User: The target is the ubiquinone biosynthesis accessory factor UbiT from Chitinibacteraceae.

Target sequence: MKLPAPLAFIARRLPEAPPSFALATALNLARPKFWPEEDFAWLTGKTVRLLVSDLDRGVNLTFDGQRFRSASLPADVTFGASLEDYLILARRQEDPDTLFFQRRLTIEGDTEIGLALKNLLDSTDLAPLFALLPRPLAARFGL

Starting binder: NEEDKEEKKEEIRERIMEKRKRVRRLIIEAAKLVKIIKKKGISEKVLEIIYLLITVLQVLAFYVGFEIEDDIEELERL

Advisor: All structures and changes in binding described here are computed predictions, not measurements.

User: What does T55N/E69V do to the binder?

Advisor: The modelled interface improves greatly, and this design becomes the incumbent. The starting binder has no reliable placement on the target. Now, on its second helix, Asn55 lies against the target's Pro18 and hydrogen-bonds to its backbone, while Val69 meets the target's Pro4 and Pro6. Valine plausibly suits those nonpolar rings better than a charged glutamate, but either replacement could be responsible.

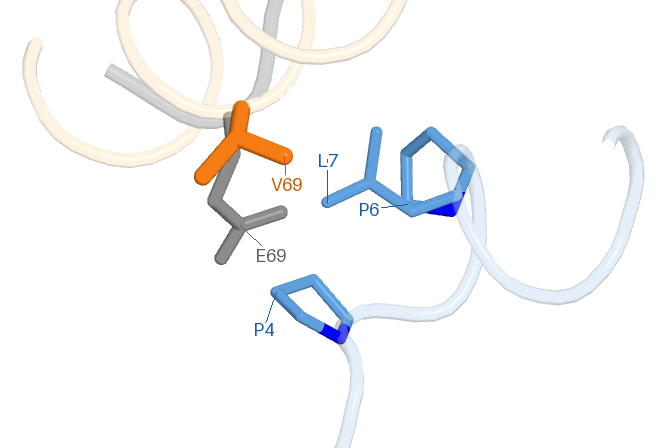
E69V beside the target's Pro4, Pro6 and Leu7, with the old side chain gray, the new one orange and target residues blue. Only one of the repeated predictions is pictured each time, with dashes for its possible hydrogen bonds; a bond that most other predictions lack is treated as absent in the text.

User: How about E48L/N55W?

Advisor: The pair is predicted to weaken binding sharply. Leu48 touches the target's Phe21, as the glutamate did. Trp55 reaches the target's Pro19, Ala22 and Leu133 but gives up the hydrogen bond to Pro18, and the binder's Glu44 loses its salt bridge to the target's Arg69. The added nonpolar contact may not repay those polar losses.

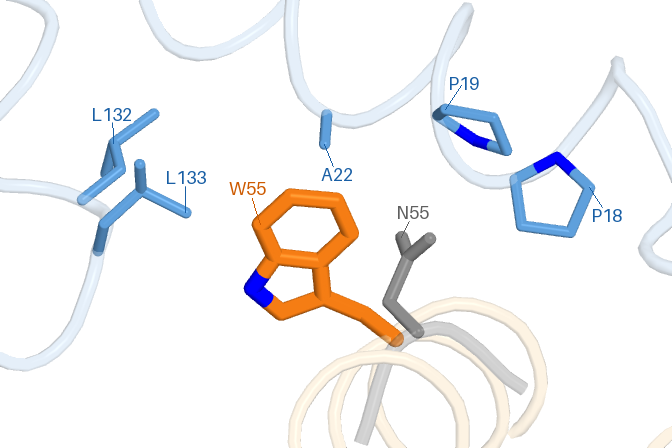
N55W with the target's Pro18, Pro19, Ala22, Leu132 and Leu133.

User: And E48D?

Advisor: By the model, this design is less likely to bind. Asp48 still meets the target's Phe21, while Ile27, on the binder's first helix, loses the target's Arg13. Aspartate keeps the charge but is a carbon shorter, so it may hold that charge too near the ring. It is also less comfortable in a helix.

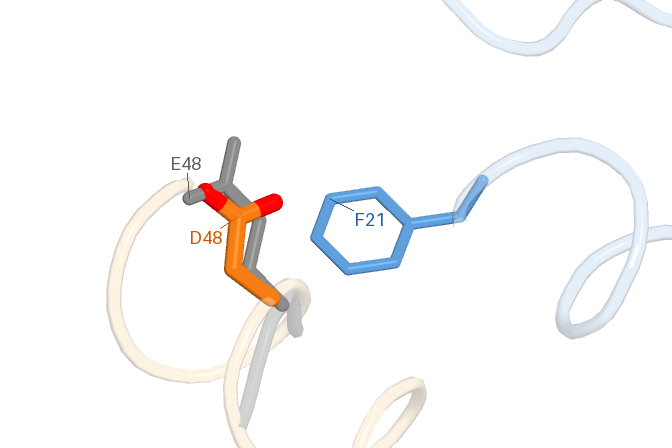
E48D next to the target's Phe21.

User: What happens with I27L/Y51F/F66D?

Advisor: The modelled interface deteriorates badly. Leu27 only grazes the target's Phe9 and Arg13, where isoleucine sat firmly. Phe51 keeps the tyrosine's contacts with the target's Ala17, Pro18 and Phe21. Asp66 forms a salt bridge with the target's Arg140 but abandons Leu7, Leu137 and Phe141. A charge may be unwelcome beside that hydrophobic patch, though the three effects cannot be separated.

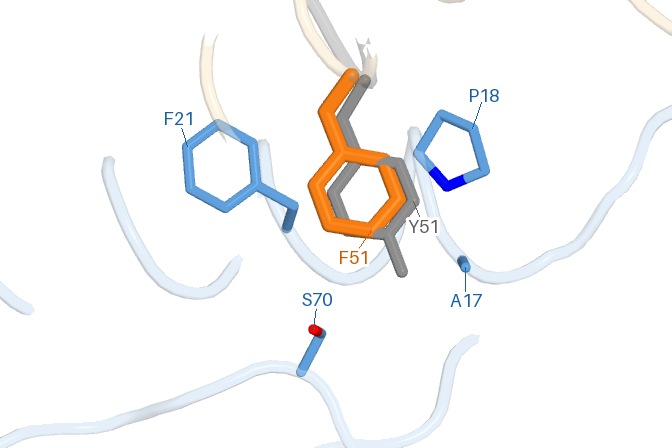
Y51F with the target's Ala17, Pro18, Phe21 and Ser70.

User: What is the prediction for V34M/Y51E/F62V?

Advisor: It is expected to destabilize the complex severely. Met34 extends from the target's Pro15 to Ala17 and Pro18, but Glu51 retains only Phe21. Val62 merely brushes the target's Leu7 and Leu137, whereas phenylalanine covered Leu7, Ile10 and Ala11. The binder's Ile27 and Glu44 also lose their partners. Removing two aromatic rings probably leaves too much nonpolar surface uncovered.

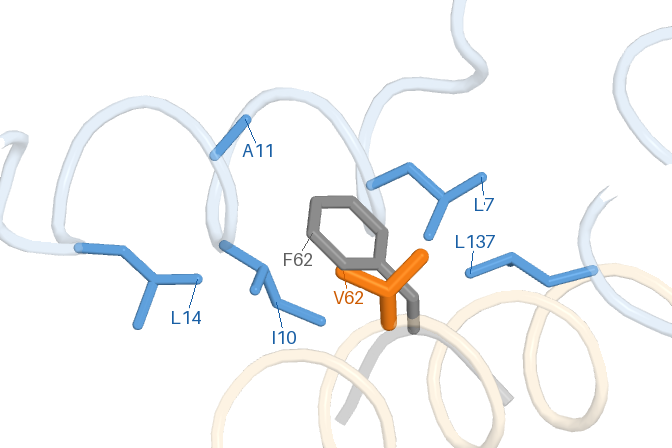
F62V with the target's Leu7, Ile10, Ala11, Leu14 and Leu137.

User: How does A30L/E44V/Y51E compare?

Advisor: Predicted binding is much weaker than the incumbent's. Neither alanine nor leucine at binder position 30 holds a lasting contact. Val44 cannot make the salt bridge to the target's Arg69, and Glu51 leaves the target's Ala17 and Pro18, scarcely reaching Phe21. Both designs with Glu51 fare poorly, which suggests a ring is useful there, although neither isolates it.

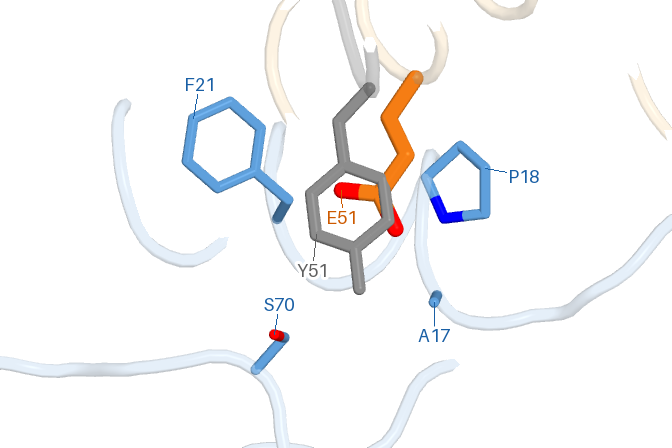
Y51E with the target's Ala17, Pro18, Phe21 and Ser70.

User: What about V34M by itself?

Advisor: This replacement is predicted to strengthen binding, and it joins T55N/E69V in the incumbent. From the first helix, Met34 keeps valine's contact with the target's Pro15 and adds Pro18. Its longer, flexible side chain seems suited to spanning the prolines. The earlier setback with V34M therefore probably came from its companions.

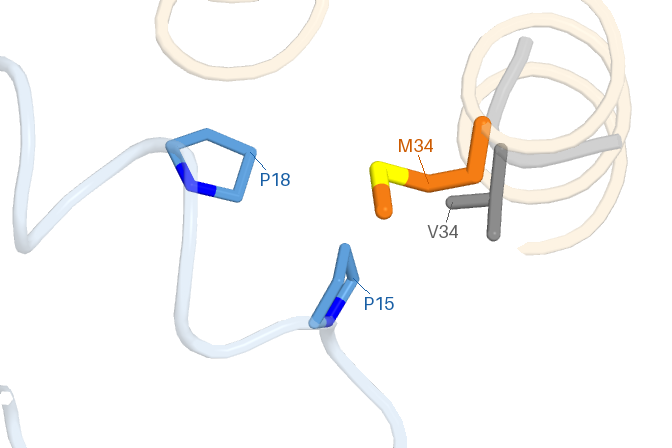
V34M with the target's Pro15 and Pro18.

User: What does R20Q do?

Advisor: The design is far less likely to bind, by the model. Neither arginine nor glutamine at this first-helix position touches the target consistently. The binder's Ile27 loses the target's Phe9, but the contacts do not explain so large an effect.

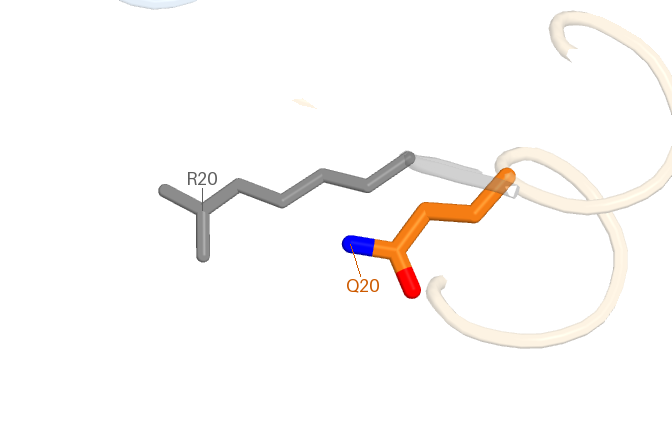
R20Q, with no target residue close enough to be drawn.

User: And E48Q?

Advisor: Predicted binding is essentially unchanged, so the incumbent stays. Gln48 rests against the target's Phe21 just as glutamate does. Taken with the aspartate result, this suggests that length matters more here than charge.

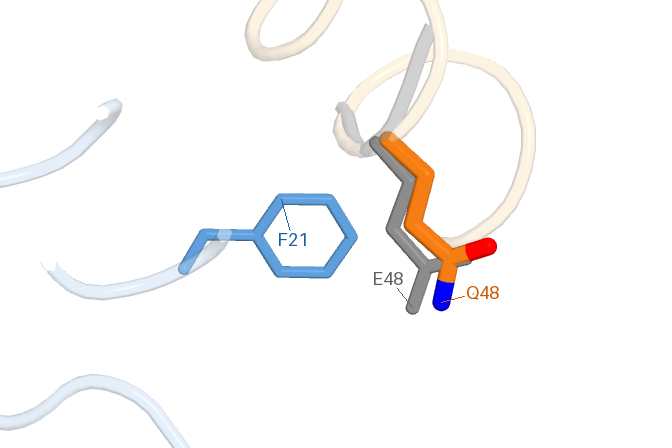
E48Q next to the target's Phe21.

User: How does D70Y fare?

Advisor: It is predicted to impair binding heavily. The binder's Asp70 forms a salt bridge with the target's Arg140, and tyrosine can lie along that arginine but cannot offset its charge. The binder's Val59 also loses the target's Leu137. The ion pair appears to be worth more than the ring's bulk.

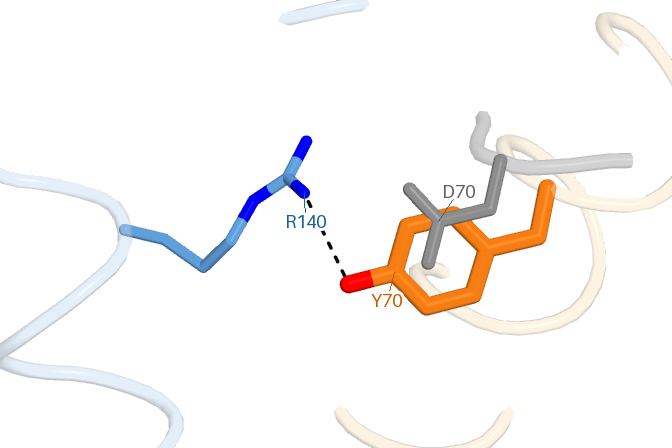
D70Y beside the target's Arg140.

User: What comes of F62L/F66Y/E67A?

Advisor: The modelled interface deteriorates drastically, and the binder can no longer be placed with confidence. In the incumbent, Phe62 covers the target's Ile10 and Ala11, Phe66 sits among Leu7, Leu137, Arg140 and Phe141, and Glu67 just skims Arg140. Shrinking one side chain while adding a hydroxyl to another may upset this hydrophobic region, but there are no trustworthy new contacts to check.

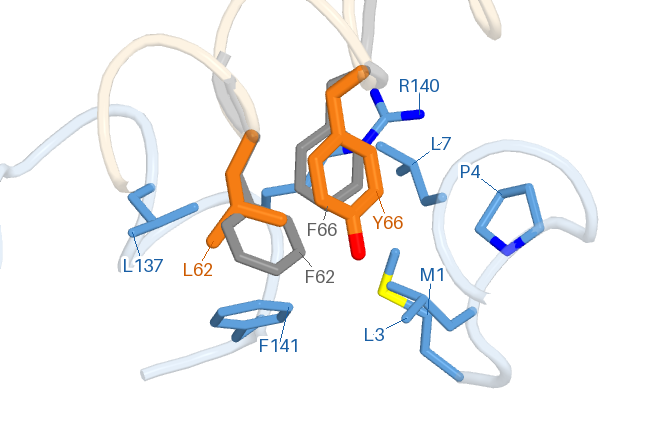
F66Y and F62L with the target's Met1, Leu3, Pro4, Leu7, Leu137, Arg140 and Phe141.

User: What about E48Q/Q58Y/I72M?

Advisor: Together they are predicted to stabilize the complex, and all three enter the incumbent. Gln58 touched the target's Leu14 and hydrogen-bonded to the backbone of Pro15. Tyr58 spreads across Ile10, Arg13, Leu14 and Pro15 and bonds to the backbone of Arg13, combining a broad ring with a polar tip. Met72 settles onto the target's Pro6, which isoleucine hardly reached, and Gln48 stays on Phe21. Since E48Q alone was neutral, the gain probably comes from Tyr58, Met72 or both.

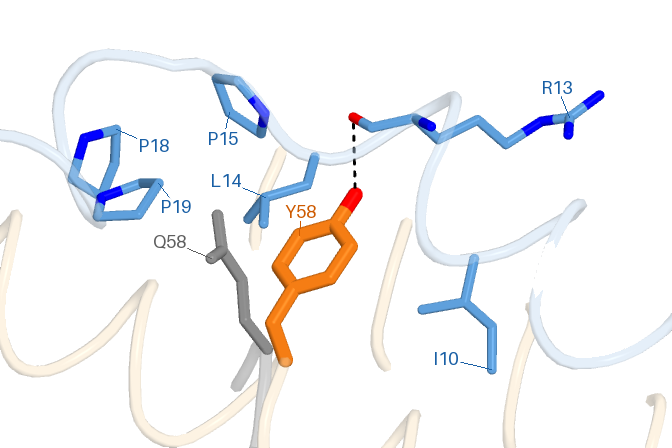
Q58Y with the target's Ile10, Arg13, Leu14, Pro15, Pro18 and Pro19.

User: What is the effect of F62I?

Advisor: The model predicts weaker binding. Ile62 meets the target's Leu137 instead of Ile10 and Ala11. The binder's Val23 and Ile27 both lose the target's Phe9, and Val23 loses Ile10 too, despite new contacts with Leu14 and Pro18 elsewhere. Being hydrophobic is apparently not enough at position 62, where phenylalanine's reach seems to matter.

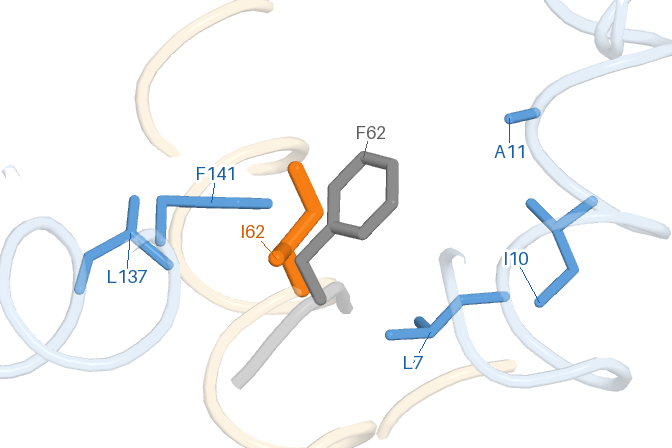
F62I with the target's Leu7, Ile10, Ala11, Leu137 and Phe141.

User: And F66T?

Advisor: The modelled interface holds about level, and the incumbent keeps Phe66. Thr66 retains the target's Leu7 and Arg140 while losing Leu137 and Phe141. The binder's Phe62 picks up Leu137 and Val69 picks up Arg140, although other contacts drop away. Neighbors may thus compensate for a smaller, uncharged residue here.

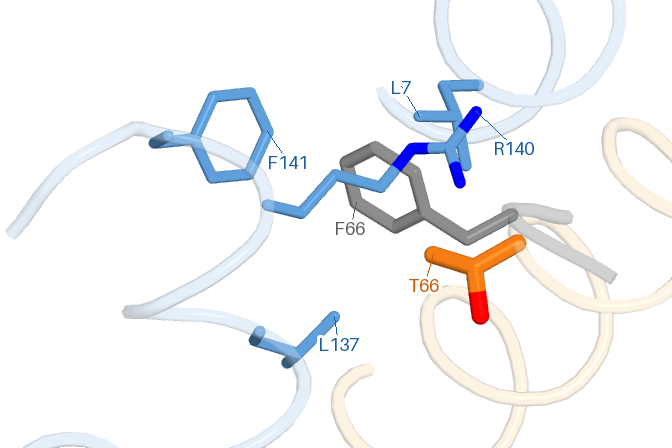
F66T with the target's Leu7, Leu137, Arg140 and Phe141.

User: How does R20Q/E76A do?

Advisor: This pair is predicted to impair binding. Neither position engages the target steadily, before or after. The binder's Val23 and Ile27 slip off the target's Phe9, while Tyr58 and Phe62 gain contacts. That hints at a shift in how the helices sit, but its cause is unclear.

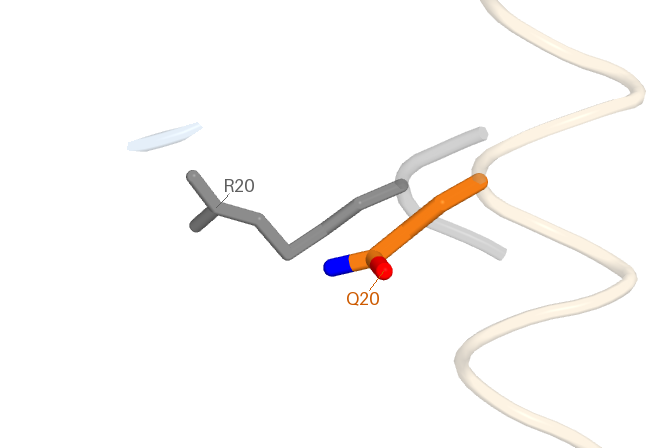
R20Q, with no target residue near enough to show.

User: What happens with I27V/N55P/V59L?

Advisor: By the model, binding becomes far less likely, and no dependable arrangement emerges. In the incumbent, Ile27 contacts the target's Phe9, Ile10 and Arg13, Asn55 bonds to Pro18, and Val59 meets Pro134 and Leu137. Proline cannot donate that hydrogen bond and tends to kink a helix, so it is a plausible cause, though the shorter Val27 or larger Leu59 could contribute.

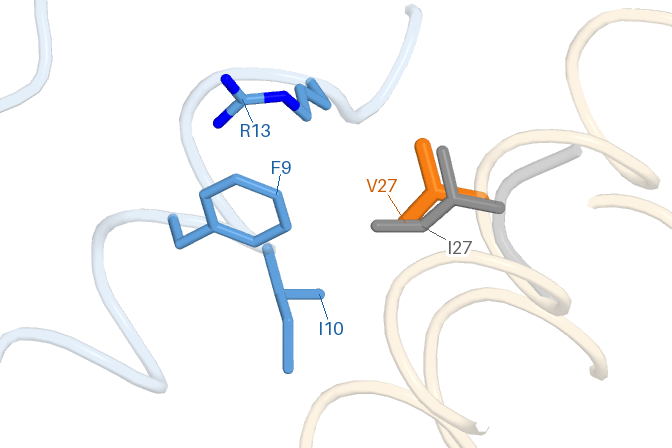
I27V laid onto the incumbent's pose, with the target's Phe9, Ile10 and Arg13.

User: And R20Q/V59L?

Advisor: Predicted binding hardly moves, so neither replacement is kept. Leu59 touches the target's Pro134 and Leu137 as valine does, and Gln20 still has no steady partner. The contacts do not show why R20Q is tolerated in this design after its earlier results.

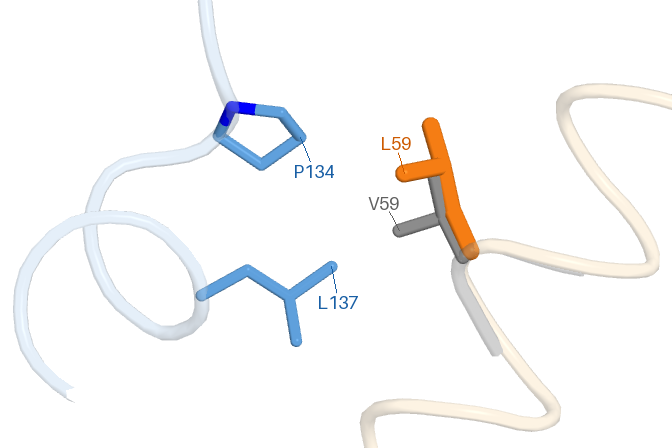
V59L with the target's Pro134 and Leu137.

User: Which design is best overall, and what does this target want?

Advisor: The best carries V34M/E48Q/T55N/Q58Y/E69V/I72M. It has a confidently modelled interface and is predicted to bind far better than the start.

Its sequence is: NEEDKEEKKEEIRERIMEKRKRVRRLIIEAAKLMKIIKKKGISEKVLQIIYLLINVLYVLAFYVGFEIVDDMEELERL

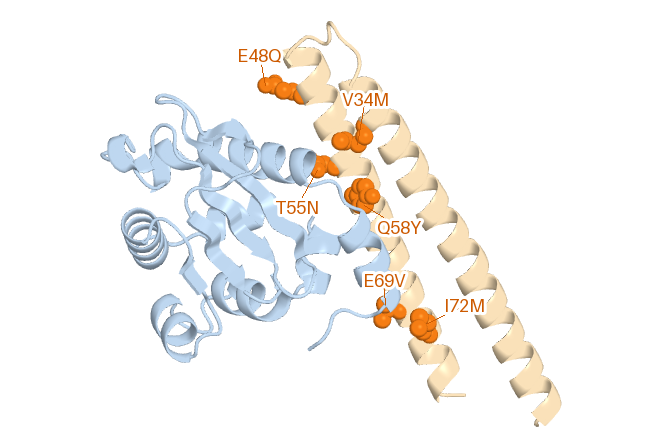
The whole final complex, with the target pale blue, the binder pale orange and side chains that differ from the start as orange spheres.

The predictions favor a largely nonpolar face over the target's proline-rich stretch from Pro4 to Phe21. The binder's second helix carries most of it, with Tyr51 on Ala17, Pro18 and Phe21, Tyr58 across Ile10 to Pro15, Phe62 on Ile10 and Ala11, and Val69 and Met72 at Pro6. From the first helix, Val23 and Ile27 cover Phe9 and Ile10, and a long, flexible Met34 lies on Pro15.

The favored polar anchors are the binder's Asn55 and Tyr58, which bond to the target's backbone, and Asp70, which pairs with the target's Arg140. Binder position 48 accepts glutamate or glutamine, 66 accepts phenylalanine or threonine, and 59 appears to take valine or leucine.

The predictions argue against shortening position 48, swapping Phe62 for a smaller aliphatic residue, or giving up the charge at 70. Less certainly, because those replacements came in groups, they disfavor acids at 51 or 66 and tryptophan or proline at 55. Keeping the binder's Arg20 also looks prudent, although its contacts offer no reason why.